# Designing a minibinder for a peptidyl-prolyl cis-trans isomerase

The target, a eukaryotic peptidyl-prolyl cis-trans isomerase: MGSLVLELYWKHAPKTCKNFAELARRGYYNGTKFHRIIKDFMIQGGDPTGTGRGGASIYGKQFEDELHPELKFTGAGILAMANAGPDTNGSQFFITLAPTQWLDGKHTIFGRVCQGMQQRTRSLSGVFPRRSPVRHSDSTHNLT

The starting binder, 63 residues long: MKKLEEVRKVRIDFGGKGSSISVSVSYRSTEKGYPDRNIAYEDEEYQKEVKKLLEELIKKVNQ

Predicted starting complex, target first:
Amino acid sequence: MGSLVLELYWKHAPKTCKNFAELARRGYYNGTKFHRIIKDFMIQGGDPTGTGRGGASIYGKQFEDELHPELKFTGAGILAMANAGPDTNGSQFFITLAPTQWLDGKHTIFGRVCQGMQQRTRSLSGVFPRRSPVRHSDSTHNLT
Amino acid sequence: MKKLEEVRKVRIDFGGKGSSISVSVSYRSTEKGYPDRNIAYEDEEYQKEVKKLLEELIKKVNQ
Repeated sequence: MGSLVLELYWKHAPKTCKNFAELARRGYYNGTKFHRIIKDFMIQGGDPTGTGRGGASIYGKQFEDELHPELKFTGAGILAMANAGPDTNGSQFFITLAPTQWLDGKHTIFGRVCQGMQQRTRSLSGVFPRRSPVRHSDSTHNLT
Repeated sequence: MKKLEEVRKVRIDFGGKGSSISVSVSYRSTEKGYPDRNIAYEDEEYQKEVKKLLEELIKKVNQ
């Protein structure tokens, strides 16, 4: 057994963070799987049906993106919303395993992995340069 | 105790049974719950630790 701690970016993505935290509090994610795992790219979960086509937000079926130029897919451990195009956020999310720069501006980034480091997160902040990305499509509702 | 907006961290537990997410919510006593630094990290030590954790997660959920 293990654990993963996610720190939420309430300032940048308040609506997305509210959705994620409330679904988590309700147990909506409990028993779900990381149904899509792509090595060197990302892991994706948050679909109660496990099919990749399910999940809904607390606001209804879907809700708008919260995109910010200062938040970019610069490395592993970035928490973002899966979608099927602009403004189609539901409940599905992904966590990067590597830089995924081609996703910049296309997915709401709303947090990061903070395992064990939640007691030390103040020492791990800053703006980081981008690296050569792994190229991959991320239409989570209809691609492999 | 503060409202949902004070949730700074969410913990995902995953078991050796290979597929379950069990989520727990942790609150911190802070005003508004906004960290000073909201930028995604590419710190070398952070990346090393996070990649190790995520590799461990992948092994366990694929069991």

The binder has two strands and a helix. Its first strand pairs with the target's Gly2–Leu8 segment, and its second runs past target Ala24 and Tyr29–Phe34. Its helix covers a largely nonpolar patch that includes target Ile43, Ala76, Ile95, Leu97 and Val113.

All structures and binding effects described here are computed, not measured. Each mutant alters the binder and is compared with the baseline, the best design so far.

## 1. Glu42Val

What does Glu42Val do to binding? It is predicted to impair it. In a binder loop, Glu42 rests against target Thr74, whereas the mutant has no reliably modelled pose. A short, nonpolar valine may suit this loop poorly.

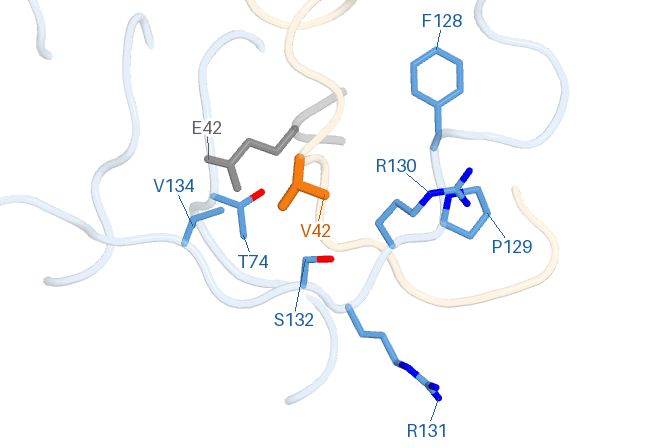
Glu42Val near target Thr74, Arg130 and Arg131, with the old side chain gray, the new one orange and target residues blue. Only one of the repeated predictions is pictured each time, with dashes for its possible hydrogen bonds; the description keeps to bonds found in a majority of the models.

## 2. Glu49Val

How does Glu49Val compare with the baseline? It ranks about the same. On the binder helix, Glu49 only grazes target Met117. Valine makes fuller contact as the pose shifts, but this nonpolar pairing brings no net benefit and is not kept.

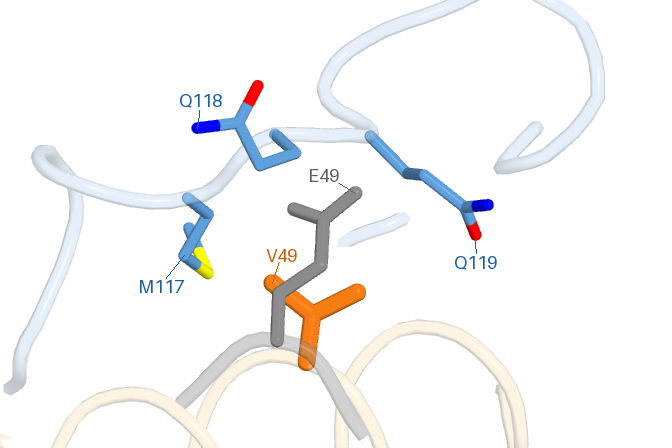
Glu49Val beside target Met117, Gln118 and Gln119.

## 3. Val10Ala/Ser20Ile/Tyr27Lys

What follows from combining Val10Ala/Ser20Ile/Tyr27Lys? Predicted affinity rises, and this mutant becomes the baseline. In the first strand, Ala10 keeps valine's backbone hydrogen bond to target Leu6 and its contacts with Leu8 and Phe20, adding packing against Leu6.

In the second strand, Ile20 only brushes the target, as serine did, and Lys27 loses tyrosine's faint contact with target Arg25. The smaller alanine may let the strand settle differently, but no single mutation can be credited.

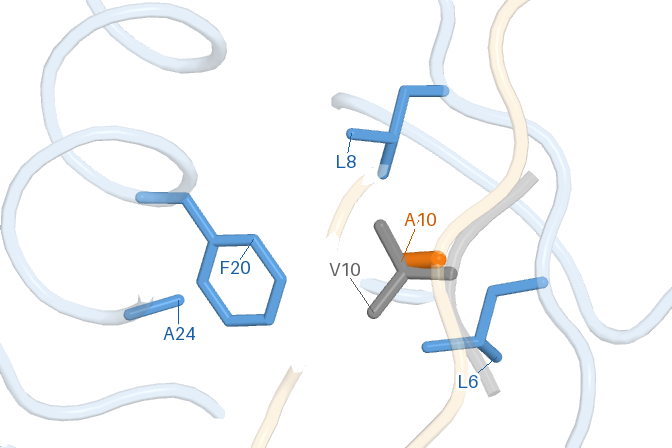
Val10Ala among target Leu6, Leu8, Phe20 and Ala24.

## 4. Asp13Pro/Ser19Ala/Ile39Leu

Where does Asp13Pro/Ser19Ala/Ile39Leu rank? Far lower, with no dependable pose. In the baseline, strand residues Asp13 and Ser19 barely reach the target, while loop residue Ile39 lies against target Arg112 and Met117. Proline lacks a backbone NH and could disrupt the first strand, though its effect is not isolated.

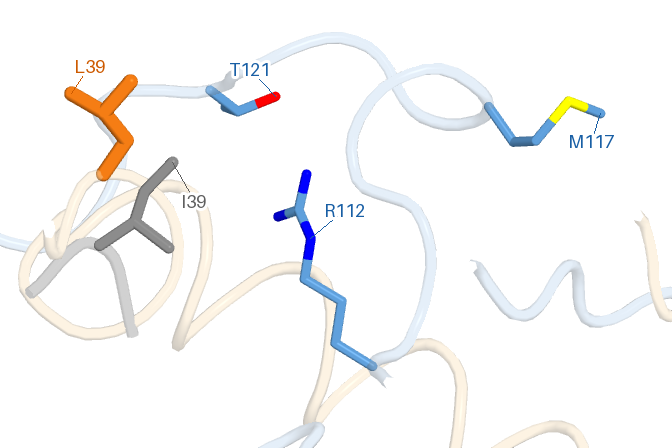
Ile39Leu near target Arg112, Met117 and Thr121.

## 5. Lys3Trp

Is Lys3Trp helpful, harmless or harmful? It is predicted to be harmful. Lys3, near the binder's N-terminus, has no lasting target contact. Tryptophan reaches target Arg25, but the pose shifts and binder Lys9 leaves target Val5. The new contact may come at the expense of the strand's fit.

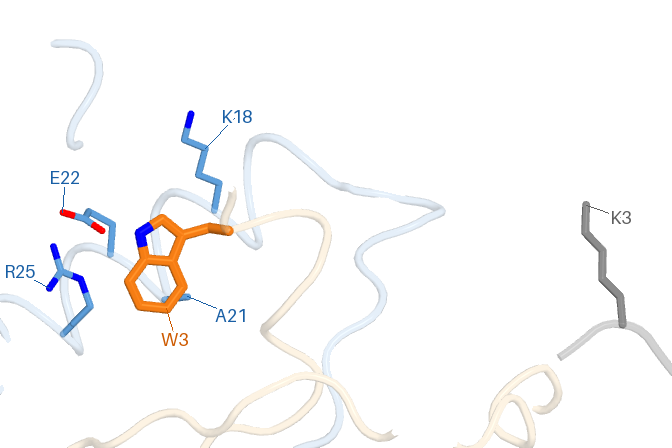
Lys3Trp near target Ala21, Glu22 and Arg25, with the old binder laid onto the new pose.

## 6. Phe14Tyr

What happens with Phe14Tyr? The mutant is predicted to bind more tightly and becomes the baseline. Tyrosine preserves the first strand's backbone hydrogen bond to target Gly2 and the packing against Gly2 and Ser3. It gives up target Phe34, which binder Leu57 now contacts. A ring with a polar tip may suit this end of the strand better.

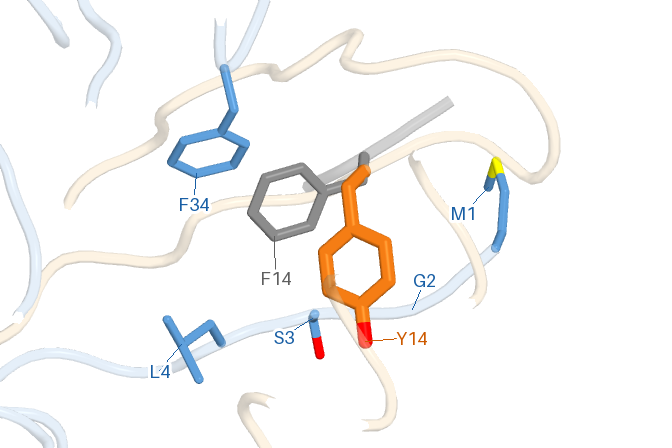
Phe14Tyr with target Gly2, Ser3 and Phe34.

## 7. Met1His

Which way does Met1His move predicted affinity? It falls sharply. Neither residue makes steady target contact from the binder's N-terminus. The pose shifts, separating binder Lys9 from target Val5 and binder Ile58 from target Ile37, but the contacts do not reveal why.

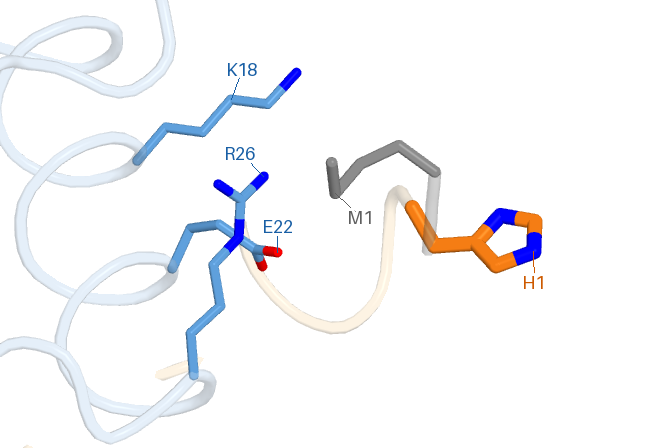
Met1His with target Lys18, Glu22 and Arg26.

## 8. Ser26Glu

How does Ser26Glu fare? It is predicted to improve binding and is carried forward as the baseline. This second-strand position has no stable target contact before or after.

In the shifted pose, binder Arg28 forms a salt bridge with target Glu7 and binder Lys9 gains target Leu6, although binder Leu57 loses target Leu4. The benefit is probably indirect, arising from how the strands sit.

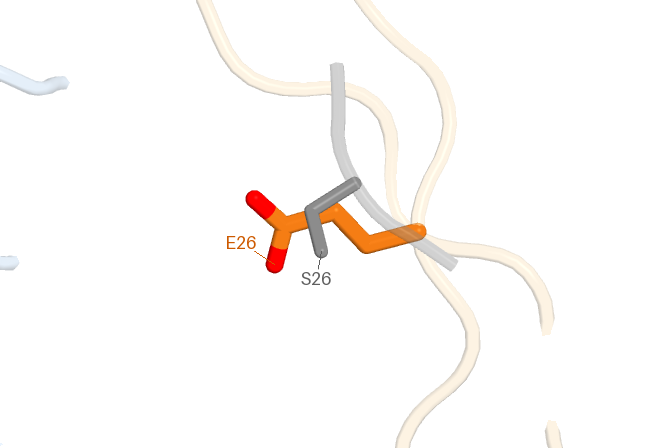
Ser26Glu, with the old binder laid onto the new pose and no target residue close enough to draw.

## 9. Arg37Ile

What is the effect of Arg37Ile? It is predicted to impair binding severely, and no convincing pose emerges. Loop residue Arg37 only skims target Glu7 and Arg112. Its charge or flexibility may matter more than those light contacts suggest.

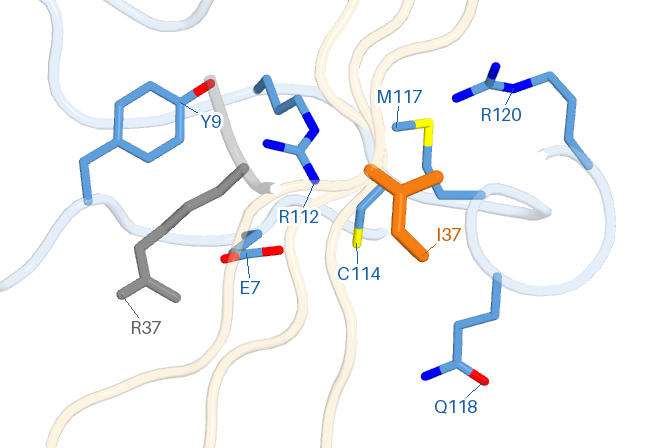
Arg37Ile near target Glu7, Tyr9 and Arg112, with the mutant laid onto the earlier design's pose.

## 10. Arg8Pro

How does Arg8Pro affect the ranking? The mutant ranks lower. Proline retains a backbone hydrogen bond with target Leu8 and contact with Trp10, and adds packing against Leu8. However, neighboring binder Lys9 loses target Leu6, suggesting that the rigid ring distorts the paired strand.

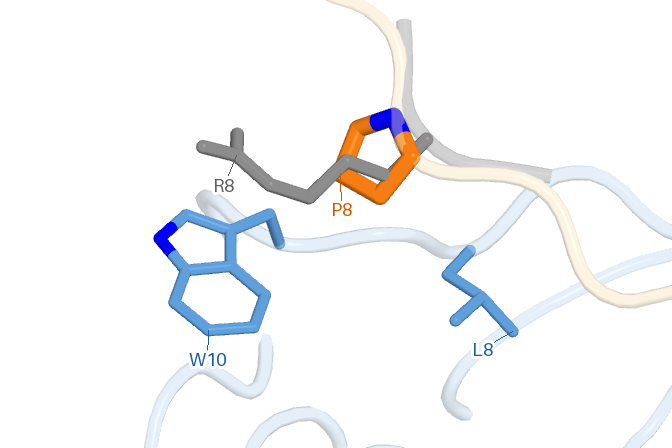
Arg8Pro beside target Leu8 and Trp10.

## 11. Val25Leu/Ser29Leu/Ala40Trp

What does Val25Leu/Ser29Leu/Ala40Trp produce? A mutant predicted to bind much more weakly. In the second strand, Leu25 reaches target Ala21, Ala24 and Arg25, where valine had no steady contact, while position 29 stays clear. In the loop, Trp40 meets target Arg112, replacing alanine's slight touch on Met117.

The pose shifts, and binder Val7, Arg8 and Ala10 lose their packing against target Glu7, Trp10 and Leu8, respectively. This mutant alone cannot show which mutation is responsible.

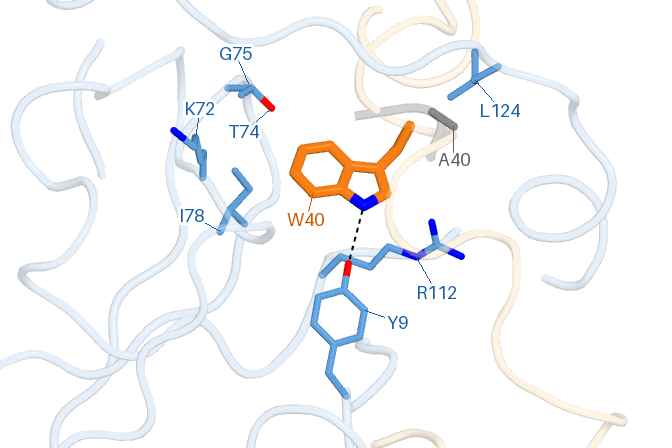
Ala40Trp near target Tyr9, Ile78 and Arg112.

## 12. Val23Ile/Val25Leu/Ala40Trp

And what of Val23Ile/Val25Leu/Ala40Trp? It ranks far lower. In the second strand, Ile23 trades valine's contacts with target Leu8 and Ala21 for Phe20, Ala24, Tyr29 and Phe93, plus a hydrogen bond to Asn30. Leu25 again reaches the target helix, and Trp40 meets target Ile78.

The same first-strand contacts disappear as in mutant 11. Added bulk may force a poorer arrangement of both strands.

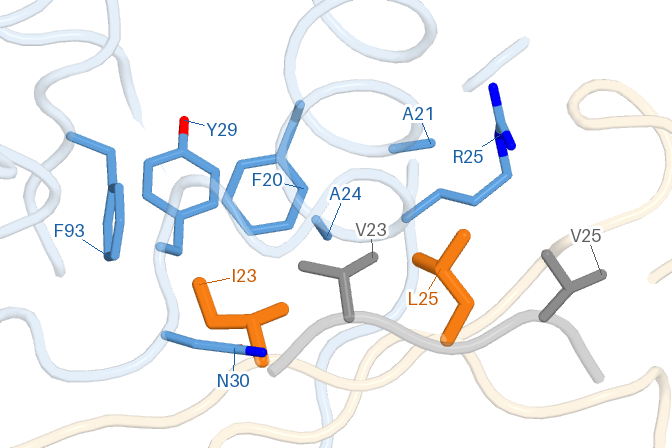
Val23Ile and Val25Leu near target Phe20, Ala24, Arg25 and Tyr29, with the old binder laid onto the new pose.

## 13. Lys9Gln/Ile12Phe/Asp13Asn

What is predicted for Lys9Gln/Ile12Phe/Asp13Asn? Affinity falls steeply. Along the first strand, Gln9 keeps target Val5 and Cys114 but loses Leu6. Phe12 exchanges target Phe34 for Phe20 and Phe93, and Asn13 remains peripheral.

Binder Ser19 loses its backbone bonds to target Gly31 and Thr32, while binder Gly18 and Ile20 form new ones. The larger ring may push the second strand out of register, but the three effects cannot be separated.

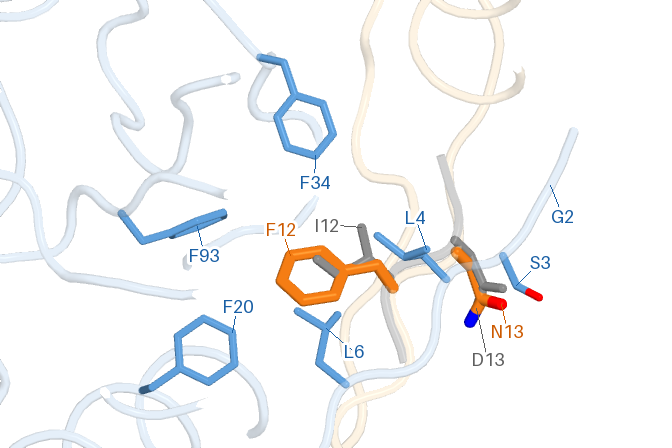
Ile12Phe and Asp13Asn near target Ser3, Leu6, Phe20, Phe34 and Phe93.

## 14. Ala40Trp

What does Ala40Trp do alone? It is predicted to be harmless, but offers no gain and is not kept. Tryptophan lies against target Tyr9 and Arg112, where alanine only grazed Met117. The loop seems to have room for it, so this mutation alone does not explain mutants 11 and 12.

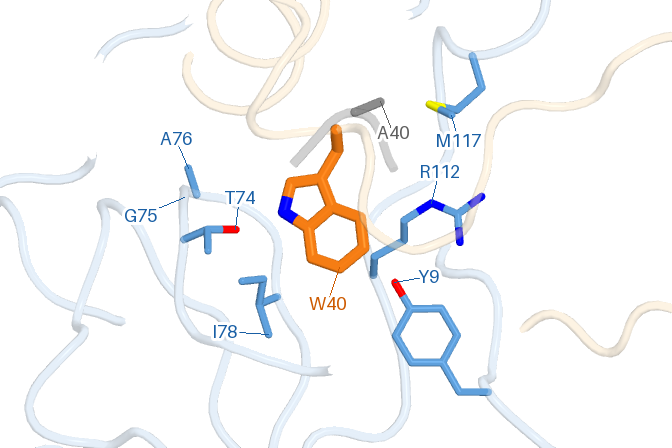
Ala40Trp with target Tyr9, Arg112 and Met117.

## 15. Val50Ile

How much does Val50Ile matter? It is predicted to be very harmful. Both side chains contact target Ala76 and Val113 from the binder helix, but the pose shifts and binder Val7, Arg8 and Lys9 each lose a contact. This spot may be too snug for one more carbon.

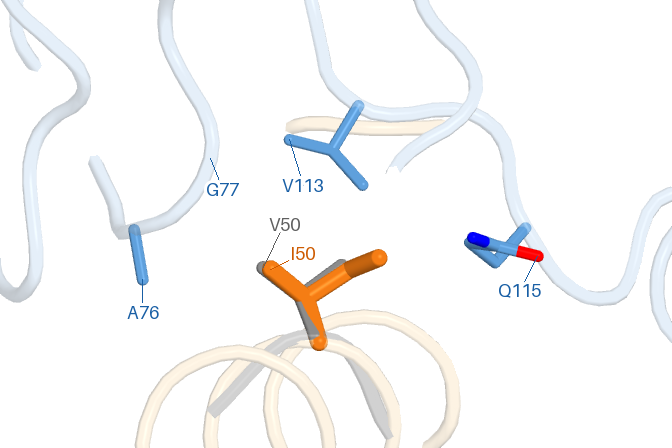
Val50Ile between target Ala76 and Val113.

## 16. Ser29Leu

How does Ser29Leu perform by itself? Predicted affinity falls. Serine has no steady target contact, and leucine only brushes target Leu124 as the pose shifts. The contacts offer little explanation, though a nonpolar side chain may be poorly buried at this second-strand position.

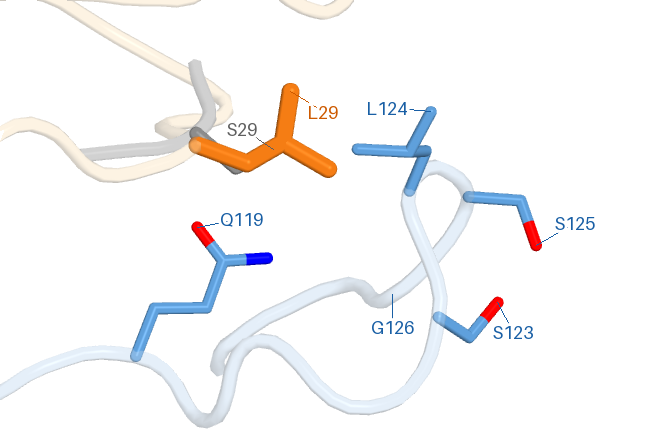
Ser29Leu near target Ser123 and Leu124, with the old binder laid onto the new pose.

## 17. Ile21Tyr

What comes of Ile21Tyr? The mutant is predicted to bind more weakly. From the second strand, Ile21 nestles among target Phe20, Ala24, Tyr29 and Phe93. Tyrosine leaves all four and contacts target Met1 in a shifted pose. Its long, polar-tipped ring probably fits that hydrophobic pocket poorly.

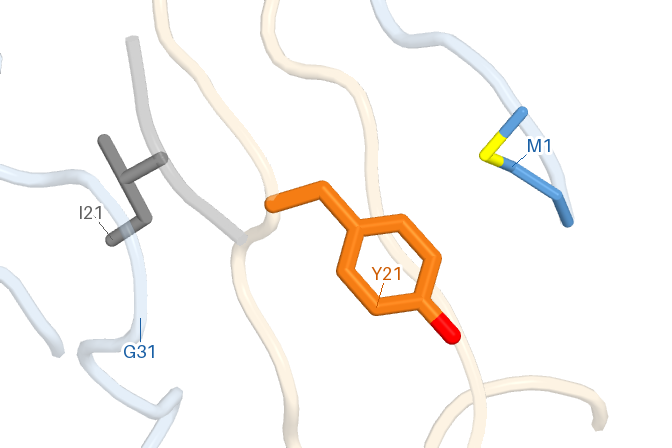
Ile21Tyr with target Met1 and Gly31, with the old binder laid onto the new pose.

## 18. Val25Leu

Where does Val25Leu rank on its own? It ranks lower. Leucine gains target Ala21, Ala24 and Arg25, while binder Val7, Arg8 and Ala10 lose the same contacts as in mutants 11 and 12. It therefore seems sufficient for that rearrangement, though not for the full size of their declines.

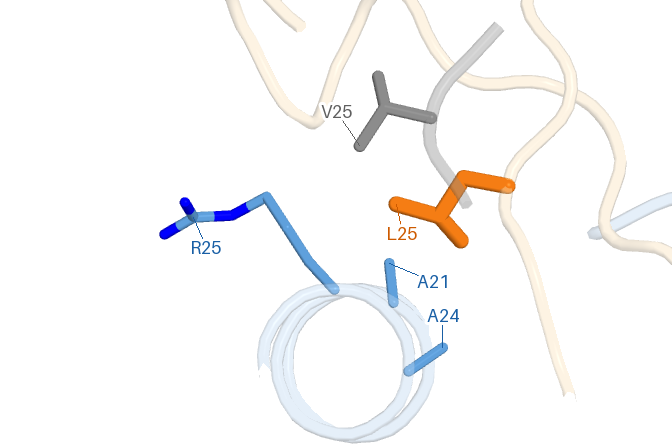
Val25Leu beside target Ala21, Ala24 and Arg25, with the old binder laid onto the new pose.

## 19. Arg37Leu

What does Arg37Leu do to binding? It is predicted to impair it greatly. Leucine contacts target Tyr9 and His12 instead of skimming Glu7 and Arg112, and the shifted first strand loses packing against target Leu6, Glu7 and Leu8. Together with Arg37Ile, this suggests that branched nonpolar side chains cannot replace arginine here.

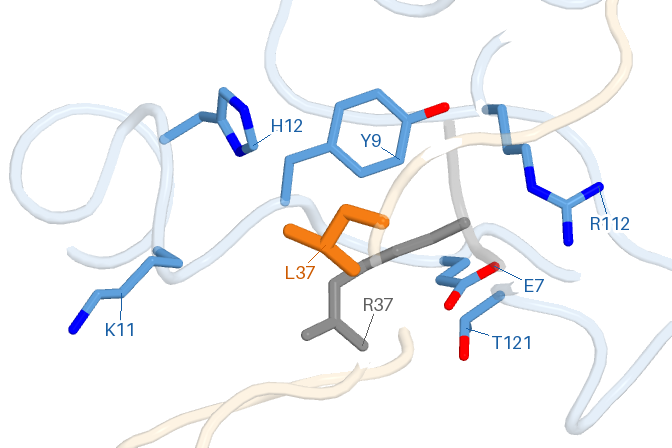
Arg37Leu near target Glu7, Tyr9, His12 and Arg112.

## What this target wants from a binder

The best design is mutant 8, which carries Val10Ala/Phe14Tyr/Ser20Ile/Ser26Glu/Tyr27Lys. It ranks far higher than the start and has a confidently predicted interface.

Its sequence: MKKLEEVRKARIDYGGKGSIISVSVEKRSTEKGYPDRNIAYEDEEYQKEVKKLLEELIKKVNQ

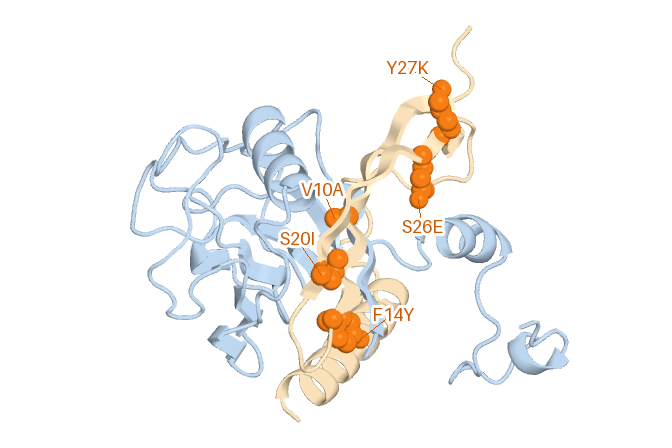
The final complex, with the target pale blue, the binder pale orange and side chains that differ from the start shown as orange spheres.

The predictions favor a first strand whose positions 8, 10, 12 and 14 form backbone hydrogen bonds with target Leu8, Leu6, Leu4 and Gly2. Tyrosine is preferred to phenylalanine at 14, while small Ala10 and aliphatic Ile12 have less direct support. In the second strand, Ser19 pairs with target Gly31 and Thr32, and compact hydrophobic Ile21 and Val23 pack around the target helix.

On the binder helix, the predictions favor valine at 50. Leu54, Leu57 and Ile58, which were never varied, cover the nonpolar patch, while Tyr46 and Gln47 hydrogen-bond to the target backbone. Around this core, Glu26, Arg37 and Glu42 are preferred to the alternatives tried, and binder Arg28 and Asp43 form salt bridges with target Glu7 and Arg120.

The predictions disfavor proline in the paired strand, extra bulk at 3, 21, 25 and 50, histidine at 1, and branched nonpolar replacements at 29, 37 and 42. A new contact is not enough in itself, especially when it displaces the first strand.